Scientist: The binder covers a largely helical, hydrophobic surface and an adjoining loop on a PPE domain-containing protein from Actinomycetes. It is a 65-residue minibinder with two helices.

The target sequence is MYSDPPAPKPLQPGEMPPVSASPDPFSPDGQATSWRFNPEYQKLVDLWQQAQPLLEGLTGSLDKAYQMARSRDVWDAPVAERYVQDMGEWRTRLGMYRQAVLTAISDQAADTPRWVPVSSSAPHAYS

The starting binder is DILKLILRALKRFLDDFKDFKRKFFEEFYKEGGKDDKKKEEFEEVFEEAEEELEKALDFLEILER

The predicted pose of the binder on its target:
Amino acid sequence: MYSDPPAPKPLQPGEMPPVSASPDPFSPDGQATSWRFNPEYQKLVDLWQQAQPLLEGLTGSLDKAYQMARSRDVWDAPVAERYVQDMGEWRTRLGMYRQAVLTAISDQAADTPRWVPVSSSAPHAYS
Amino acid sequence: DILKLILRALKRFLDDFKDFKRKFFEEFYKEGGKDDKKKEEFEEVFEEAEEELEKALDFLEILER
């Protein structure tokens, strides 16, 4: 049994950045420079949220057709069983695509820090 | 890059679904054209499915960009 991968965590009201990076030696209280929520991580939060209704529609897209095709009162012919079988396989494949899309977003979020220092949000200058 | 593979697979799936839809209705009429109301019900349901697949495709194209 497979559950959905973990969603990117949106910025919560009042959430504070972690005290995880070593600060500049001149920082008086040991806290890092100013932090901002990473805009690249925010893009993943937005994509995950936009994906939910679309992927729910994707995975359910054949449900009505599948139920109608199985209900012998719509189609009573031997060829119908082949189409019902094909729809069943396609429904399974759509679920796999949903899982793969969510996993791709979740994996990118896991590799993307949620917070960045203000100085690291600028293009990295070559030393 | 995995998103690019999913996008290609979904595009192929949509093409295969449209071909399946066409063959499904050809066989439906060949089997005697039993019920025009049932044909219309299947058409609506297949069109709904196609719309959902196209929405997912559009989303993935934006995501890949």

Colleague: All structures and binding effects here are computed, and none has been checked by experiment. Each mutant is compared with the parent sequence, the best binder design up to that point.

Scientist: What happens on changing leucine 53 to isoleucine, in the binder's second helix?

Colleague: That is expected to enhance affinity, so this becomes the parent sequence. Leucine touches the target's Leu58 and Leu94, isoleucine only Leu58. Its branched shape may fit better, but the contacts alone don't explain the gain.

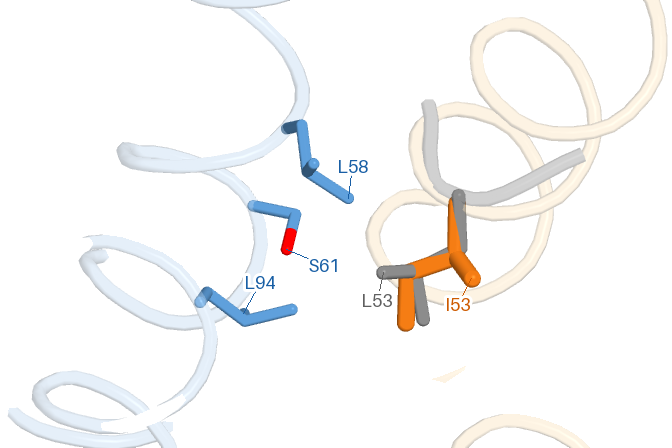
Leucine 53 to isoleucine near Leu58, Ser61 and Leu94, with the old side chain gray, the new one orange and target residues blue. Dashes in these pictures mark polar contacts in a single prediction; the discussion ignores those that don't recur across predictions.

Scientist: What about phenylalanine 13 to alanine, glutamate 31 to glutamine and phenylalanine 46 to leucine?

Colleague: Together they are expected to reduce affinity. Ala13 keeps the target's Trp90 and Tyr97 but loses Arg93 and Leu94. Position 31 moves from grazing the target's Ala77 to meeting Val79, and position 46 trades Met87 for Ala65. Losing aromatic bulk may matter, though no single change can be blamed.

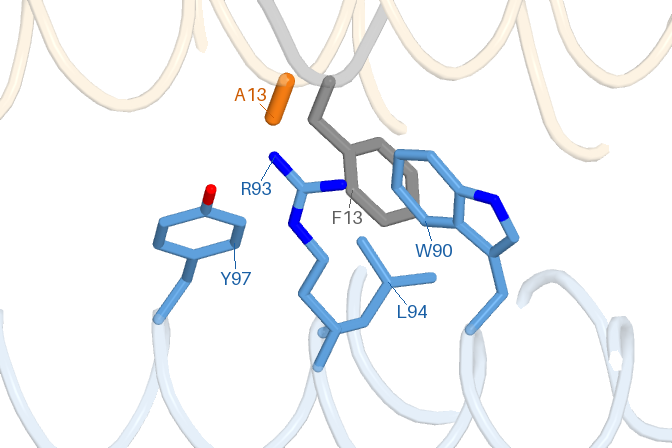
Phenylalanine 13 to alanine, with the target's Trp90, Arg93, Leu94 and Tyr97.

Scientist: And aspartate 16 to isoleucine with phenylalanine 20 to alanine, in the first helix?

Colleague: This pair is expected to reduce affinity. Phe20 lies against the target's Tyr83, Asp86, Met87 and Trp90, whereas alanine reaches only Trp90. Ile16 leaves Trp90 and just brushes Arg93 and Tyr97. The binder also shifts, perhaps because the ring helps seat it.

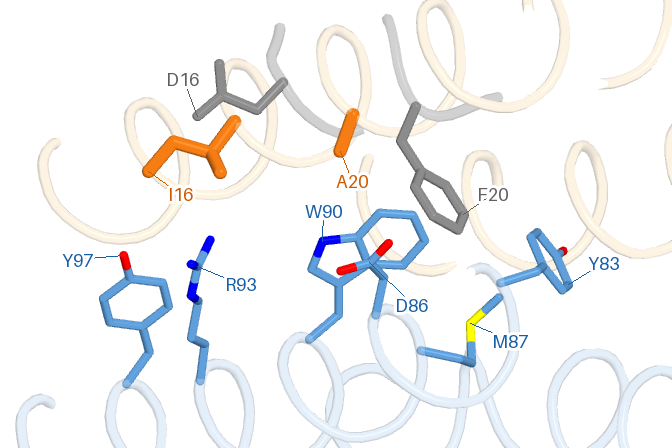
Phenylalanine 20 to alanine and aspartate 16 to isoleucine, with the target's Tyr83, Asp86, Met87, Trp90, Arg93 and Tyr97.

Scientist: How do leucine 3 to arginine and phenylalanine 28 to methionine fare?

Colleague: They are expected to reduce affinity. Position 3 is peripheral, skimming the target's Ala104 before and Leu47 after. Met28 keeps the contact with the target's Trp75 and adds Val74, but a flexible chain may suit tryptophan less well than a ring does.

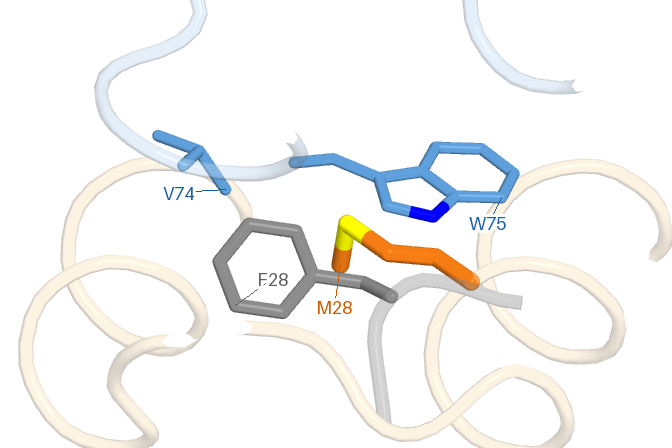
Phenylalanine 28 to methionine beside the target's Val74 and Trp75.

Scientist: Take isoleucine 6 to asparagine, leucine 10 to tryptophan and glycine 32 to asparagine.

Colleague: That mutant is expected to reduce affinity sharply, and it cannot be placed reliably on the target. In the parent sequence, Ile6 rests on the target's Ala100 and Val101 and Leu10 on Tyr97, while Gly32, in the binder's loop, has no consistent partner. Adding polarity and bulk to that hydrophobic patch may be responsible.

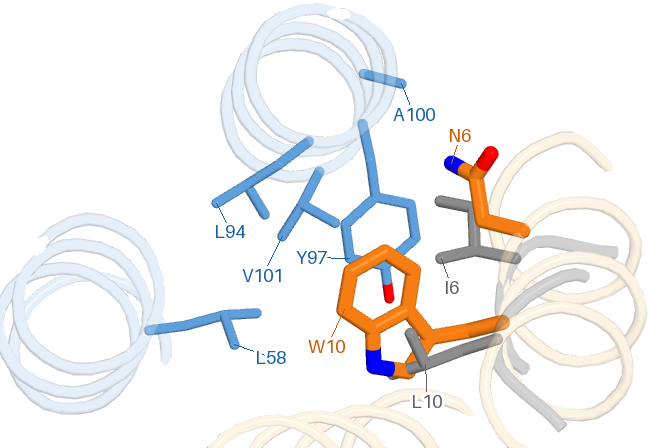
Leucine 10 to tryptophan and isoleucine 6 to asparagine, with the target's Leu58, Leu94, Tyr97, Ala100 and Val101.

Scientist: What comes of aspartate 16 to glutamate and lysine 38 to isoleucine?

Colleague: They are expected to enhance affinity, and both enter the parent sequence. Glu16 stays against the target's Trp90 and forms a salt bridge with Arg93, plausibly helped by its extra length. Ile38 gives up lysine's hydrogen bond to the backbone of the target's Asp73 but remains on Val74, a natural partner for a nonpolar side chain. Either change could carry the gain.

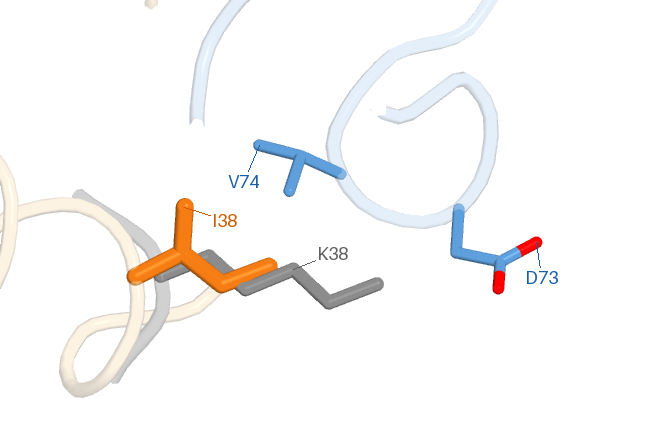
Lysine 38 to isoleucine beside the target's Asp73 and Val74.

Scientist: And leucine 10 to tyrosine alone?

Colleague: It is expected to reduce affinity greatly. Leucine contacts the target's Leu58 and Tyr97, while tyrosine swaps Leu58 for Val101. The binder's Phe17 also loses the target's Leu62. The space probably cannot take a large ring, which would fit the tryptophan mutant too.

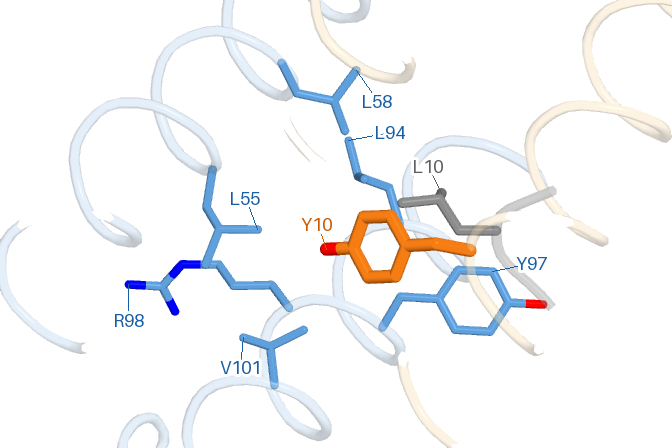
Leucine 10 to tyrosine among the target's Leu55, Leu58, Leu94, Tyr97, Arg98 and Val101.

Scientist: What about phenylalanine 13 to alanine, valine 45 to leucine and alanine 56 to methionine?

Colleague: This combination is expected to enhance affinity, and all three are carried forward. Met56 extends alanine's contact with the target's Leu58 to Leu54 and Leu55, which may fill spare hydrophobic space. Leu45 keeps the target's Lys64 and Ala65 but loses Met68. Ala13 again gives up Arg93 and Leu94, so that ring is dispensable in this setting, although its removal need not be what helps.

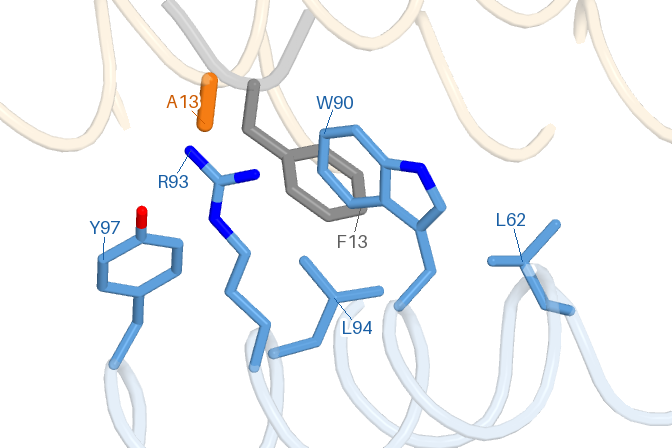
Phenylalanine 13 to alanine, with the target's Leu62, Trp90, Arg93, Leu94 and Tyr97.

Scientist: How about isoleucine 6 to histidine and glutamate 64 to isoleucine?

Colleague: The pair is expected to reduce affinity by a wide margin. His6 holds the target's Ala100 but loses Val101, perhaps being too polar for it. Position 64 has no lasting contact in either form, though the neighboring Leu63 loses the target's Leu47.

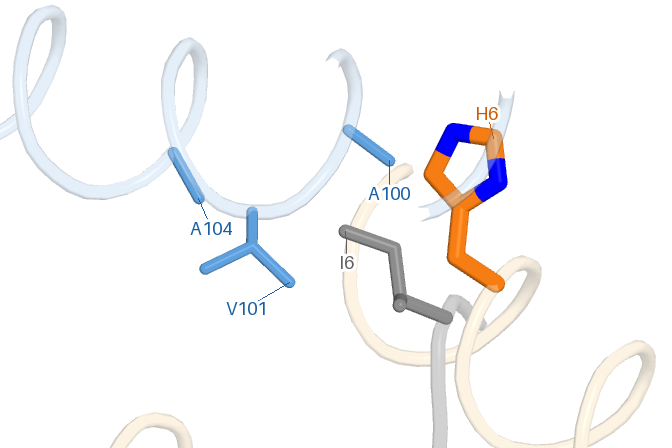
Isoleucine 6 to histidine near the target's Ala100, Val101 and Ala104.

Scientist: What does phenylalanine 59 to leucine do?

Colleague: It is expected to reduce affinity. Both side chains meet the target's Leu47, Gln50, Ala51 and Leu54, so the ring may simply cover them more fully. Farther away, the binder's Ala9 loses the target's Tyr97, and its Phe24 loses Trp75.

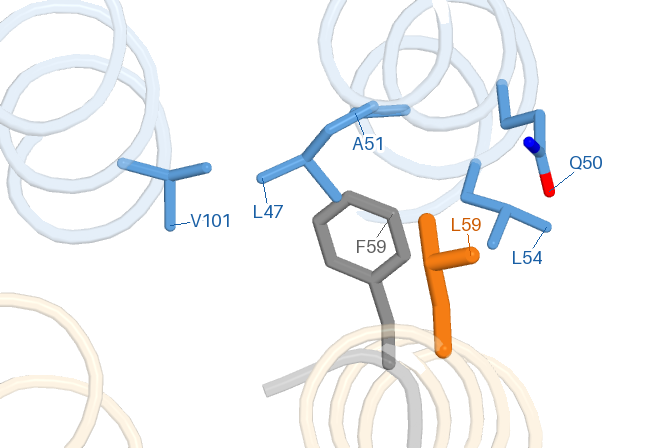
Phenylalanine 59 to leucine, with the target's Leu47, Gln50, Ala51, Leu54 and Val101.

Scientist: And glycine 33 to valine with isoleucine 53 to leucine?

Colleague: These are expected to reduce affinity. Position 53 touches the target's Leu58 either way. Gly33 lightly meets the target's Val74, Trp75 and Asp76, but valine does not, and the binder's Lys34 loses its backbone hydrogen bond to Val74. The loop may need glycine's flexibility, though reversing the earlier gain at 53 could also account for the drop.

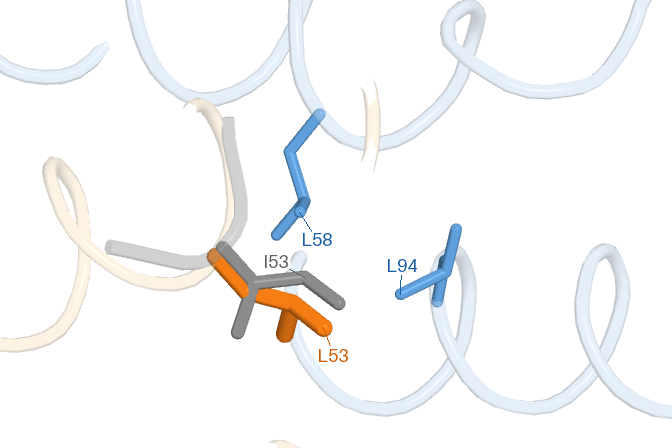
Isoleucine 53 to leucine near the target's Leu58 and Leu94.

Scientist: Consider isoleucine 6 to histidine, alanine 9 to leucine and phenylalanine 59 to leucine.

Colleague: Together they are expected to reduce affinity severely. His6 exchanges the target's Val101 for Tyr97, Leu9 only grazes Tyr97 where alanine sat against it, and Leu59 loses Leu54. Poorer fit on both binder helices may add up.

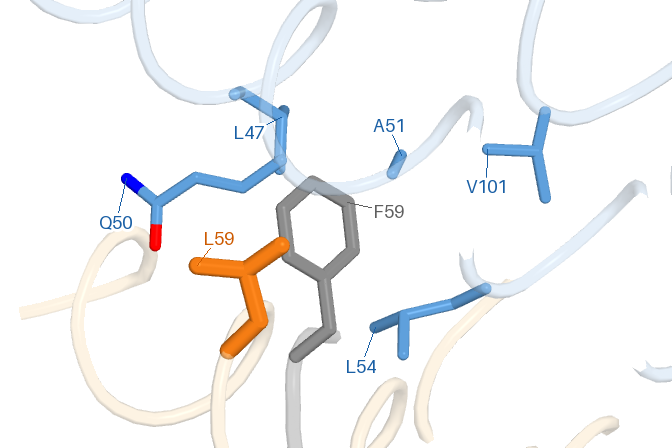
Phenylalanine 59 to leucine beside the target's Leu47, Gln50, Ala51, Leu54 and Val101.

Scientist: What of glutamate 16 to leucine, phenylalanine 46 to tyrosine and glutamate 52 to valine?

Colleague: That set is expected to reduce affinity substantially. Leu16 keeps the target's Trp90 but cannot form the Arg93 salt bridge. Tyr46 retains the target's Met87 and loses Leu62 and Ala65, possibly because its hydroxyl suits that nonpolar site poorly. Position 52 stays on the target's Leu58 while trading Gly57 and Ser61 for Leu54 and Leu55. Their separate effects are unknown.

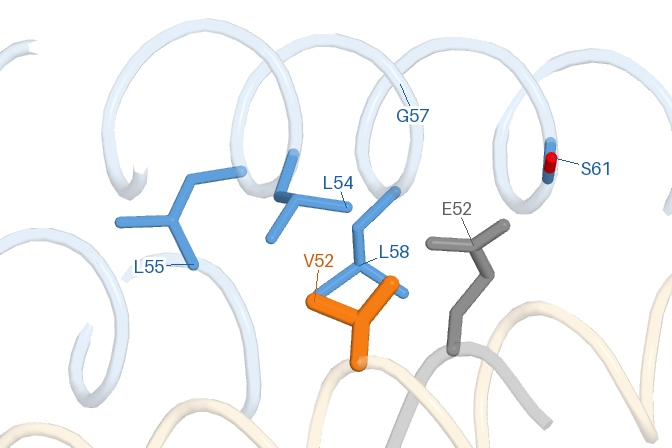
Glutamate 52 to valine, with the target's Leu54, Leu55, Gly57, Leu58 and Ser61.

Scientist: And isoleucine 6 to histidine, aspartate 35 to lysine and phenylalanine 59 to leucine?

Colleague: This mutant is expected to reduce affinity steeply. His6 loses the target's Val101 and Leu59 loses Leu54. Position 35, in the binder's loop, has no regular partner with either charge, although the nearby backbone hydrogen bond to the target's Val74 disappears.

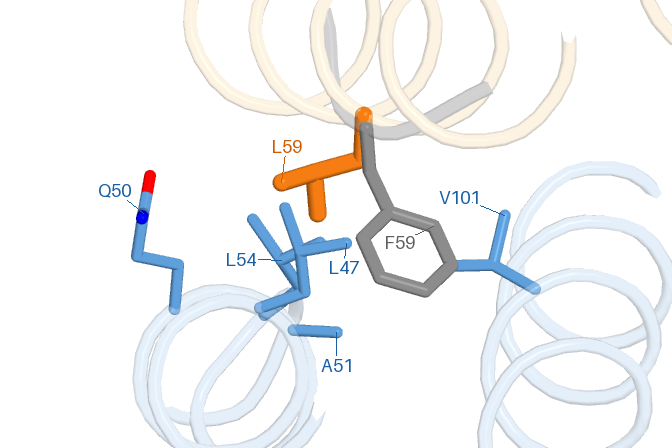
Phenylalanine 59 to leucine near the target's Leu47, Gln50, Ala51, Leu54 and Val101, with the old binder overlaid on the new pose.

Scientist: What does isoleucine 6 to histidine do by itself?

Colleague: It is expected to reduce affinity, though less than in the combinations. Histidine keeps the target's Ala100 and loses Val101, while the binder's Ala9 and Ala13 come away from Tyr97. This suggests that position 6 needs an aliphatic side chain, and that the accompanying changes added costs of their own.

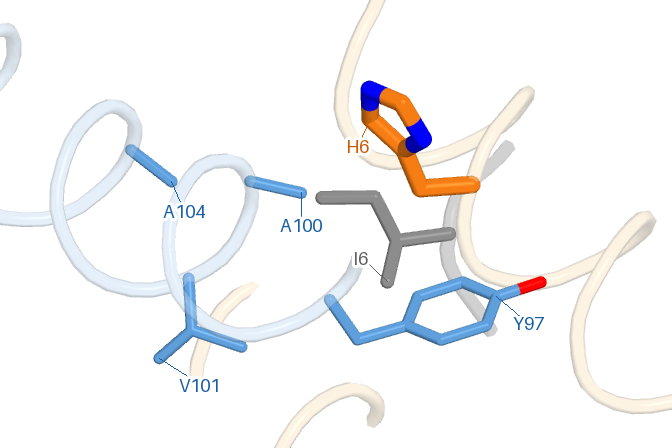
Isoleucine 6 to histidine, with the target's Tyr97, Ala100, Val101 and Ala104.

Scientist: How about aspartate 15 to lysine?

Colleague: It is expected to leave affinity about the same, and the parent sequence stays. Neither side chain engages the target, which probably explains why reversing the charge matters so little.

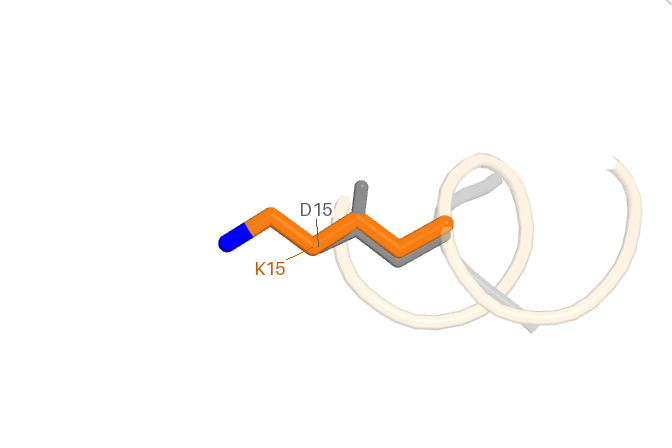
Aspartate 15 to lysine, with no target residue near enough to show.

Scientist: And alanine 9 to leucine, aspartate 35 to lysine and glutamate 48 to aspartate?

Colleague: They are expected to reduce affinity. Leu9 makes only slight contact with the target's Tyr97, so it may fit less well than alanine. Positions 35 and 48 have no stable partners before or after, but the binder's Lys34 again loses its backbone bond to the target's Val74. Aspartate also favors helices less than glutamate does, so the cause remains open.

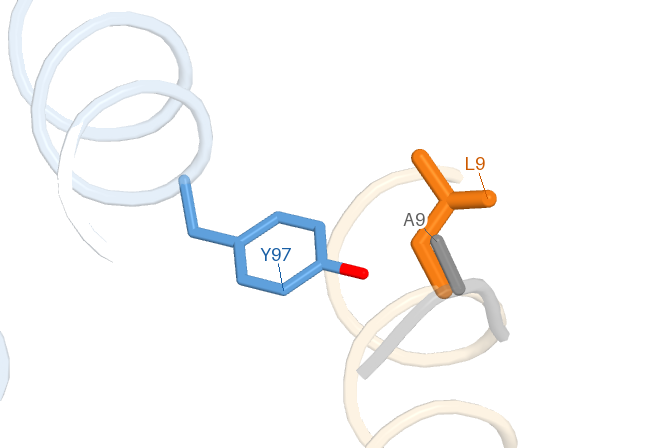
Alanine 9 to leucine beside the target's Tyr97.

Scientist: Which design comes out best overall?

Colleague: The one combining leucine 53 to isoleucine, aspartate 16 to glutamate, lysine 38 to isoleucine, phenylalanine 13 to alanine, valine 45 to leucine and alanine 56 to methionine. It is expected to enhance affinity greatly over the start, and its interface is modeled with confidence.

Its sequence is DILKLILRALKRALDEFKDFKRKFFEEFYKEGGKDDKIKEEFEELFEEAEEEIEKMLDFLEILER

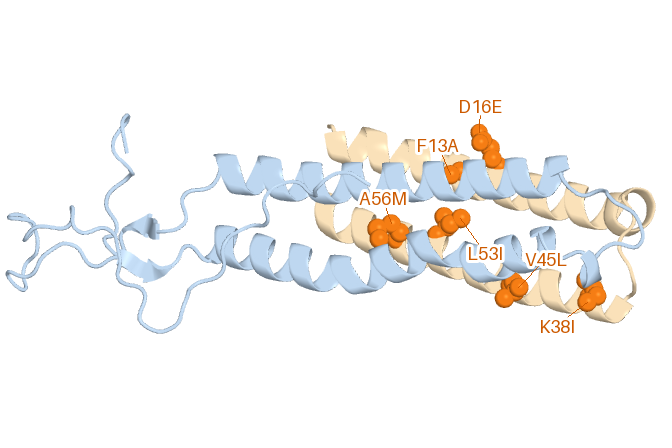
The final complex, with the target pale blue, the binder pale orange and side chains that differ from the start as orange spheres.

Scientist: So what does this target want from a binder?

Colleague: The predictions favor a long hydrophobic face with closely matched shapes. Single changes support aliphatic Ile6 against the target's Ala100 and Val101, Leu10 against Tyr97, Ile53 against Leu58, and aromatic Phe59 across Leu47 to Leu54.

With less certainty, since the changes come in groups, they favor binder phenylalanines at 20, 28 and 46, facing the target's Trp90, Trp75 and Met87 respectively, and Met56 on the leucine patch. The best design also has small residues at 9 and 13, nonpolar ones at 38 and 45, and Glu16 paired with the target's Arg93. Its loop makes backbone hydrogen bonds to the target's Val74 and Asp76.

The predictions argue against polar side chains at binder position 6, large rings at 10, and a smaller residue at 59. Shrinking Phe20 or replacing Gly33 also looks risky, while position 15 appears to accept either charge.